The target is a tRNA-uridine aminocarboxypropyltransferase from Vibrionaceae, an enzyme that modifies uridine in transfer RNA. The binding site brings together its positively charged N-terminal region, a nearby loop and a partly hydrophobic helix near the C-terminus.

Target sequence: MSRYCSRCHKAHAICICDAIIKIDNPNPVILLQHPDEVSHPKNSACLLSLSLQHSVTFVGEDFSHHPQLNALLADPDITYAVLYPGENAMALSEMAAQGASAKQGVILLDGTWKKAYKMYQLSTNLQALPSIRIDACAPSQYQIRKSRKPGALSTLEAGYMALSQLSGDPTPYQPLLDSFDLLVQRQLAFIPNASKRHD

The starting design, a 78-residue minibinder: MSEDNKGYTEADLDEAAVTFESTYQFADDDITTDELFKEILKHENNPQARKLIEKFRKKNPDEKDPYKVFKKFKKYLQ

The binder's first helix runs across the site, from target R3, past target A11 and I14, to the target's H40–K42 loop and V184–I191 stretch. Its second and fourth helices add flanking contacts. Each variant is built on the best design so far, the incumbent, and compared with it. All structures and outcomes here are computed predictions, with no experimental test behind them.

The first variant, Y24Q/L77W, is expected to be a much weaker binder than the starting design. Binder Y24 lies against target H40, P41 and K42 and hydrogen-bonds to H40, while binder L77 meets target R3. The variant cannot be placed reliably, so the lost ring and the added bulk are both only plausible causes.

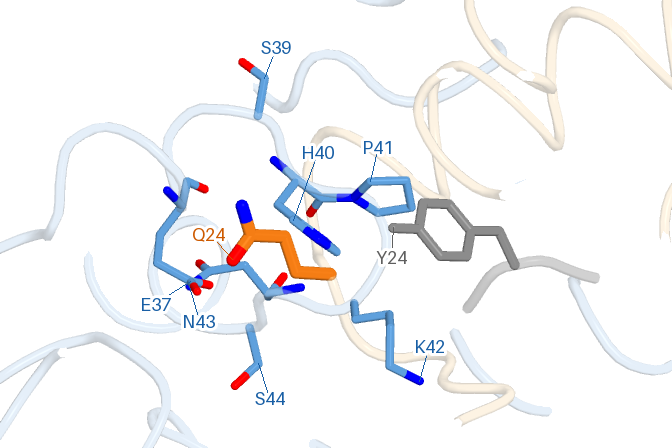
Y24Q overlaid on the incumbent's pose near target H40, P41 and K42, with the old side chain gray, the new one orange and target residues blue. Dashes in these pictures mark polar contacts in a single prediction; the discussion ignores those that don't recur across predictions.

F26H/D28V/K74Y is also predicted to bind far more weakly. It puts a more polar ring where binder F26 meets target V184, L188 and I191, removes the acid that pairs with target R197, and replaces the lysine that bonds to the backbone of target H9. With no dependable pose, these effects cannot be separated.

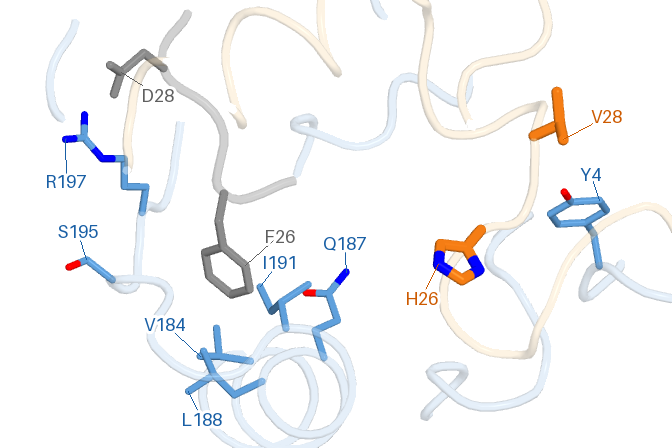
F26H and D28V on the incumbent's pose, with target V184, L188, I191 and R197.

With L13K/E21D/Q25H, the expectation is again a much weaker binder, and its position is uncertain. In the incumbent, L13 touches target R3, Q25 touches target Q187, and E21 reaches target K10, I14 and the backbone of A11. Aspartate keeps glutamate's charge but is one carbon shorter, and may fall short of those partners.

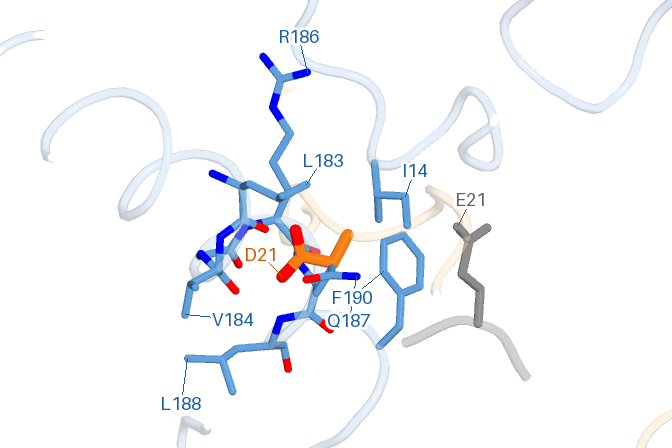
E21D on the incumbent's pose, with target I14, Q187 and F190.

E21D/Y24W/A27M is expected to be a weaker binder. Binder D21 still bonds to the backbone of target A11, but loses the salt bridge to K10 and the packing against K10, I14 and P41. Binder W24 covers the same target loop without the H40 hydrogen bond, and M27 keeps its backbone bond to target K42. The shortened acid is a likely contributor.

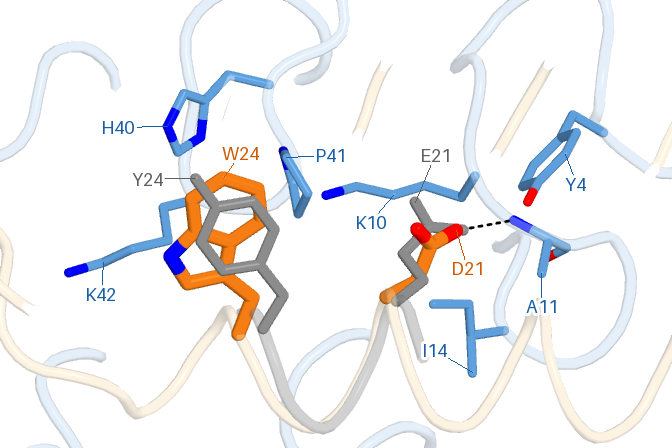
E21D and Y24W beside target K10, A11, H40 and P41.

E21D/A27G gives a much weaker predicted binder, with no clear placement. Binder A27 holds target K42 through its backbone, which glycine could also do, but added loop flexibility may compound the shorter reach at position 21.

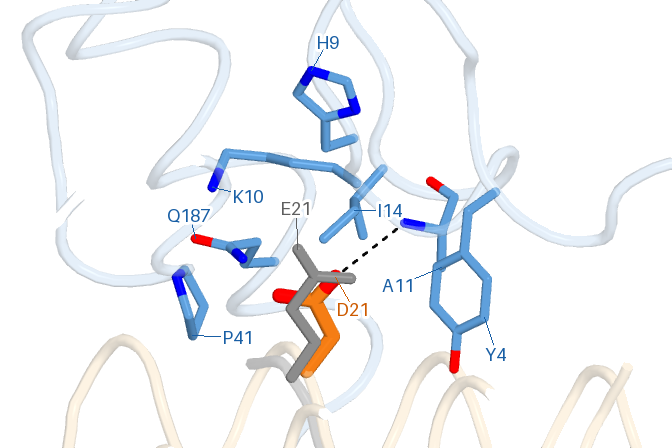
E21D among target K10, A11, I14 and P41.

E10S/F26L is expected to bind about as well as the incumbent, which stays. Binder S10 gives up a salt bridge to target R3. Binder L26 loses target Q187 but still meets V184, L188 and I191, while binder Q25 gains hydrogen bonds to target K10 and Q187. This suggests that a nonaromatic hydrophobe can serve at 26, although gains may be masking losses.

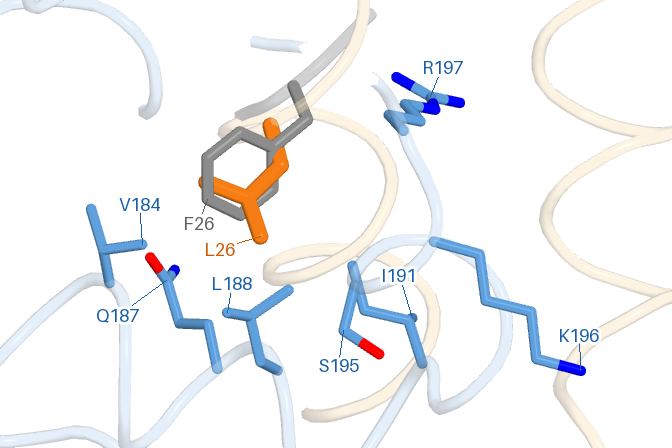
F26L facing target V184, Q187, L188 and I191.

T19V/A27Y leaves predicted binding essentially unchanged and is not kept. Binder position 19 only grazes target F190 and I191 with either side chain. Binder Y27 retains the backbone bond to target K42 and adds contact with K146, perhaps offsetting the loss of binder E21's salt bridge and some of F26's packing.

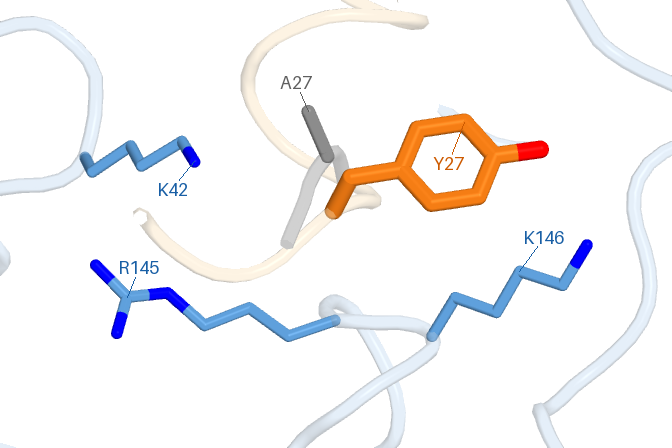
A27Y near target K42, R145 and K146.

D28P/H43N/Y67L is expected to be a stronger binder and becomes the incumbent. On the binder's second helix, N43 keeps contact with target I191 and adds P192. On the fourth, L67 stays against target D36 and H40 but lets go of P41 and V38, and in the binder's loop P28 forfeits the salt bridge to target R197. These contacts do not readily explain the gain; proline may stiffen the loop, but no substitution can be credited alone.

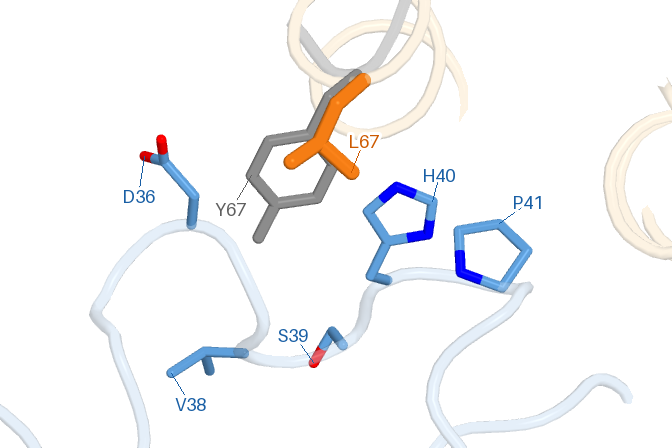
Y67L beside target D36, V38, H40 and P41.

On this new background, A17Y/F26S/K71W is predicted to be a far weaker binder and has no reliable pose. Serine removes most of the side chain covering target V184, L188 and I191. Tyrosine may crowd target R3 and Y4, where an alanine sat, and tryptophan replaces a lysine bonded to the backbone of target V38.

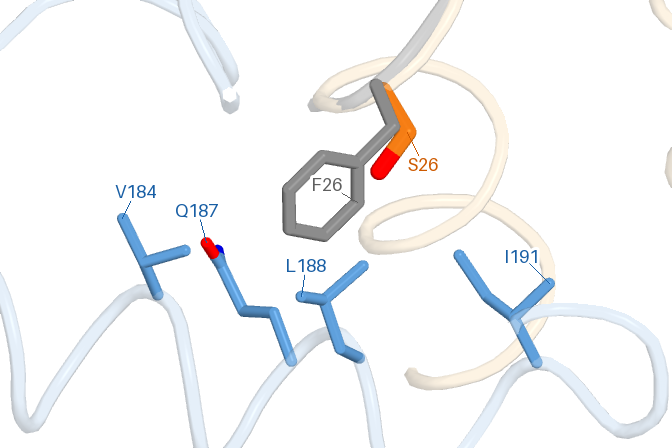
F26S opposite target V184, Q187, L188 and I191.

L13K/Q25S yields a stronger predicted binder, and both substitutions are carried forward. Where binder Q25 simply rested against target Q187, S25 touches target P41 and hydrogen-bonds to its backbone, as well as to K149 and Q187. A small hydroxyl seems well suited to this polar junction. Binder K13 keeps leucine's contact with target R3 but brings like charges together, making serine the likelier source of the gain. Binder E21 loses its salt bridge to target K10, so that pairing appears dispensable.

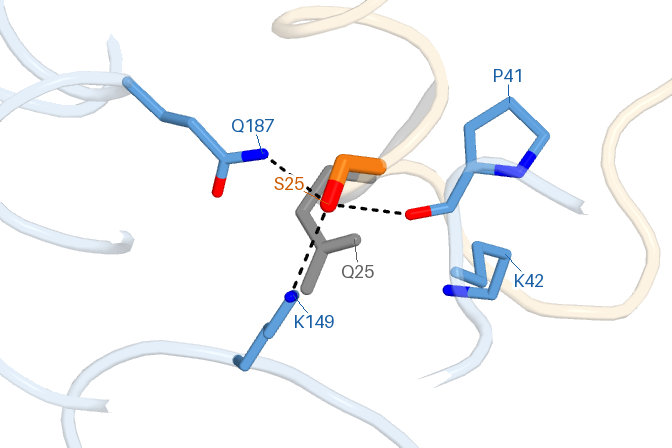
Q25S among target P41, K42, K149 and Q187.

K13N/N45Q is expected to bind much more weakly, and its placement is unresolved. Binder K13 lies along target R3, while N45 scarcely reaches target P192. Asparagine might lose packing that both leucine and lysine provide, but such modest contacts do not account for so large a drop.

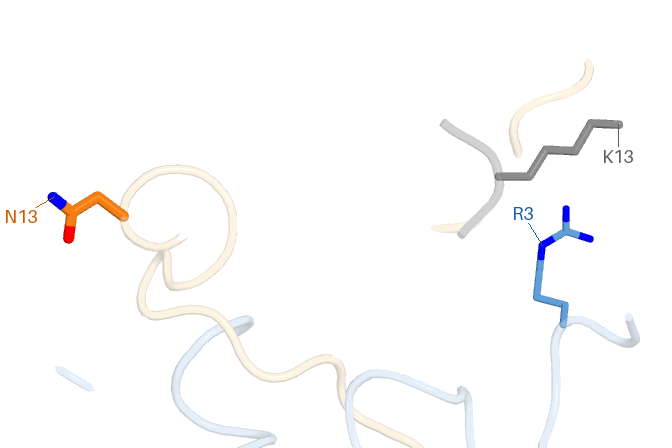
K13N on the incumbent's pose, next to target R3.

For V18A/E21M/A27I, the prediction is a much weaker binder with no settled pose. Binder V18 nestles among target A11, A13, I14 and F190, a hydrophobic patch that alanine would fill less well. Methionine at 21 cannot reproduce glutamate's bond to the backbone of target A11, and branched isoleucine may strain the binder's loop.

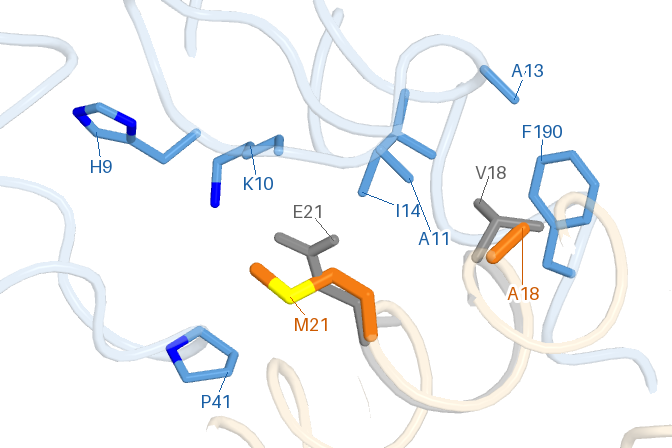
E21M and V18A on the incumbent's pose, with target K10, A11, I14 and F190.

D14Q/E21S/Y24N is likewise expected to be a far weaker binder. It neutralizes an acid paired with target R3, shortens the side chain reaching target K10, A11 and I14, and removes the ring from target H40 and P41. Any of these could matter, and no trustworthy pose distinguishes them.

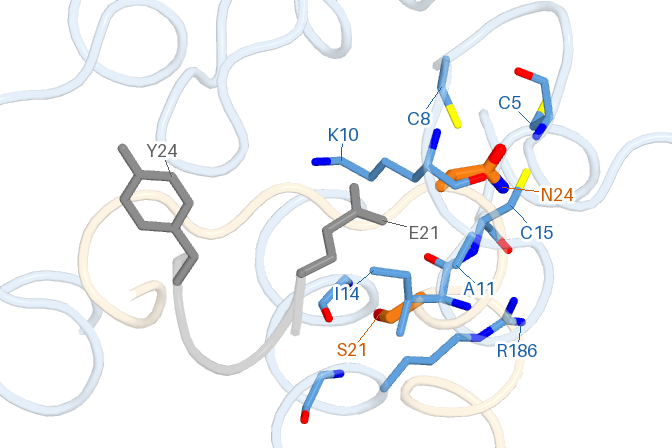
E21S and Y24N on the incumbent's pose, with target K10, A11, I14 and Q187.

E10R/Q78R weakens predicted binding sharply. Binder E10 forms a salt bridge with target R3, and Q78 lies at the edge of that same arginine's reach. Repulsion is a reasonable guess, especially with binder K13 nearby, though the variant's position is uncertain.

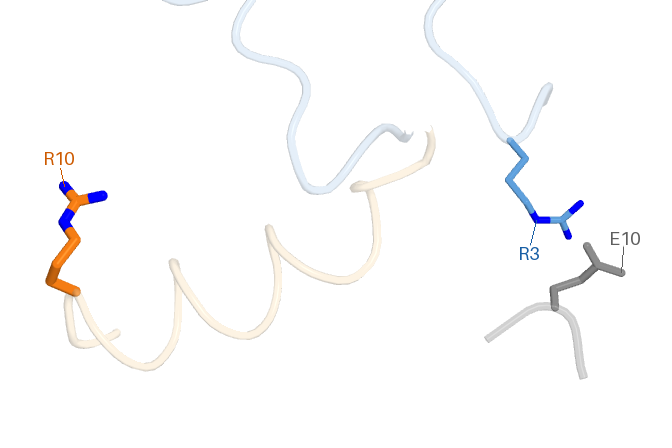
E10R on the incumbent's pose, beside target R3.

E10D/S25W is modelled as a much weaker binder that cannot be positioned with confidence. Tryptophan probably overfills the space where serine bonds to target P41, K149 and Q187, while the acid facing target R3 becomes shorter.

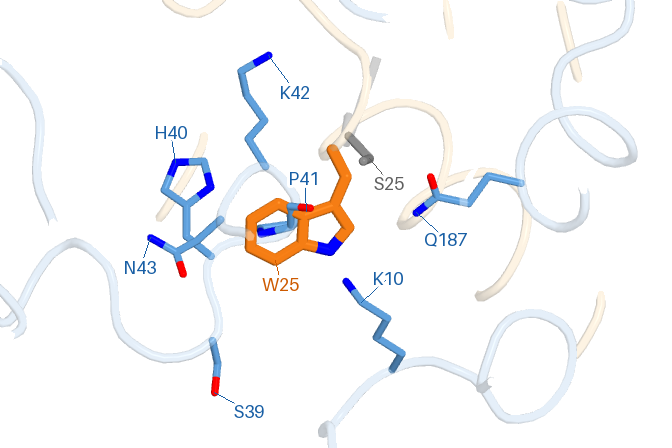
S25W on the incumbent's pose, with target H40, P41, K42 and Q187.

T23I/K74L is expected to be a much weaker binder. Binder I23 gains packing against target I191. Binder L74 stays on target Y4 and adds a backbone bond to it, but loses lysine's hydrogen bond to the backbone of target H9. Elsewhere, binder A17, V18 and N43 lose touch with target R3, I14 and I191, respectively, suggesting a poorer overall fit.

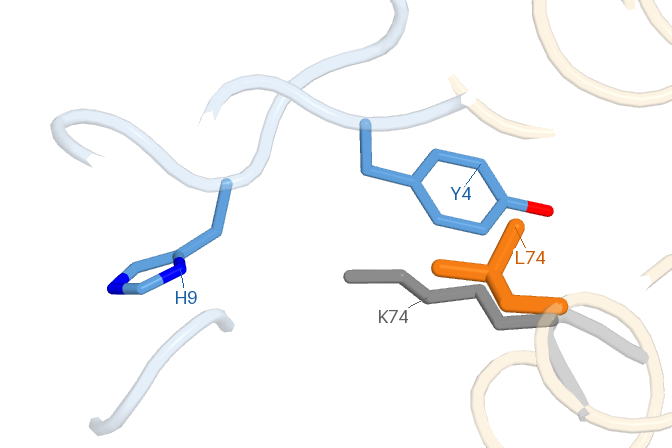
K74L beside target Y4 and H9.

E10D/T19V/S25Q also comes out as a far weaker predicted binder. Binder D10 preserves the salt bridge to target R3, and V19 remains peripheral. The restored Q25 touches target Q187 and makes a backbone bond to K42, but serine's hydrogen bonds are gone. That loss is the most visible explanation, and recovering the salt bridge between binder E21 and target K10 does not rescue the variant.

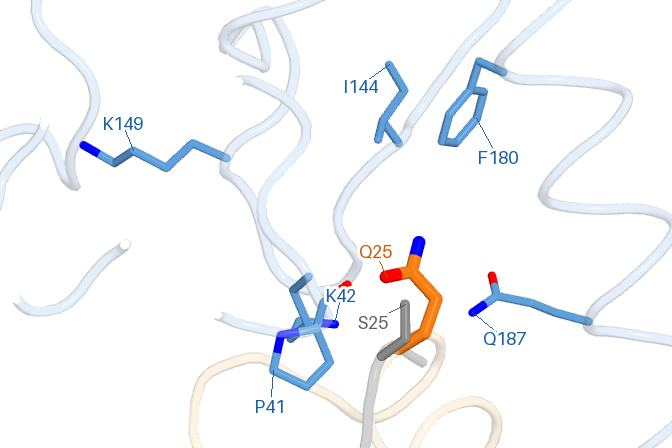
S25Q among target P41, K42, K149 and Q187.

E10D/K13R/E21Y is expected to bind much more weakly, without a well-defined pose. Tyrosine may be too bulky for glutamate's place against target K10, A11 and I14, and arginine at binder position 13 keeps a positive charge beside target R3.

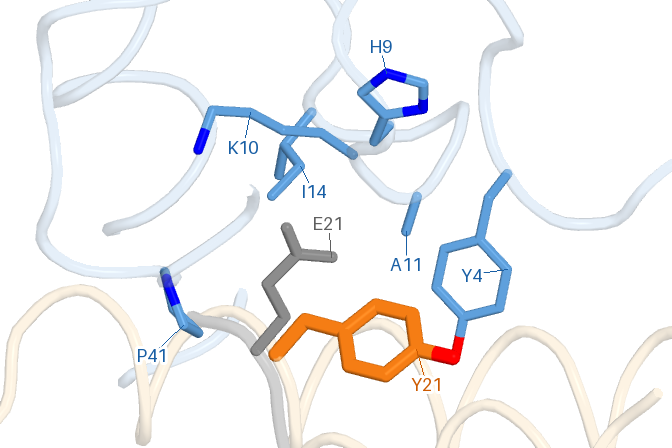
E21Y on the incumbent's pose, with target K10, A11, I14 and P41.

The best design overall carries L13K/Q25S/D28P/H43N/Y67L and is expected to be a much stronger binder than the start, with a confidently predicted interface.

Final sequence: MSEDNKGYTEADKDEAAVTFESTYSFAPDDITTDELFKEILKNENNPQARKLIEKFRKKNPDEKDPLKVFKKFKKYLQ

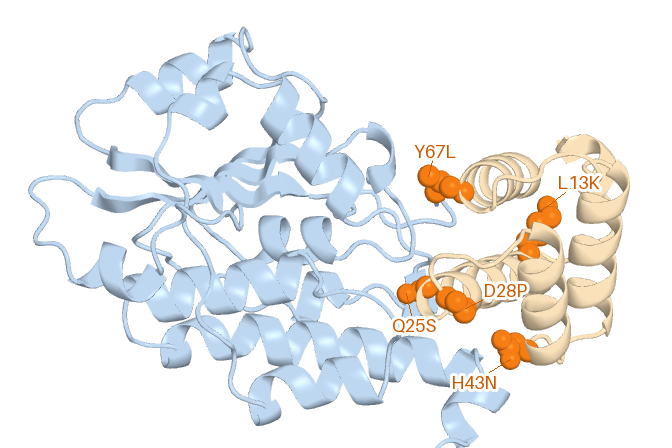
The final complex, with the target pale blue, the binder pale orange and side chains that differ from the start as orange spheres.

The predictions favor an interface carried by the binder's first helix, although substitutions always came in groups, so each preference is an inference. Acidic E10 and D14 face target R3, with a small A17 alongside. Hydrophobic V18 covers the patch around target I14, and phenylalanine, or perhaps leucine, at 26 covers target V184, L188 and I191. Between them, the favored residues are a glutamate at 21 that reaches target A11 and I14, an aromatic at 24 against target H40 and P41, and a small serine at 25 linking target P41, K149 and Q187.

Around that core, the favored design holds target K42 with D29 and the backbone of A27, bonds to target H9 with K74, and includes P28, N43 and L67 as a set. The predictions argue against shortening or replacing E21, putting bulk at 25, making 26 polar, trimming 18 or 24, and placing arginines near target R3.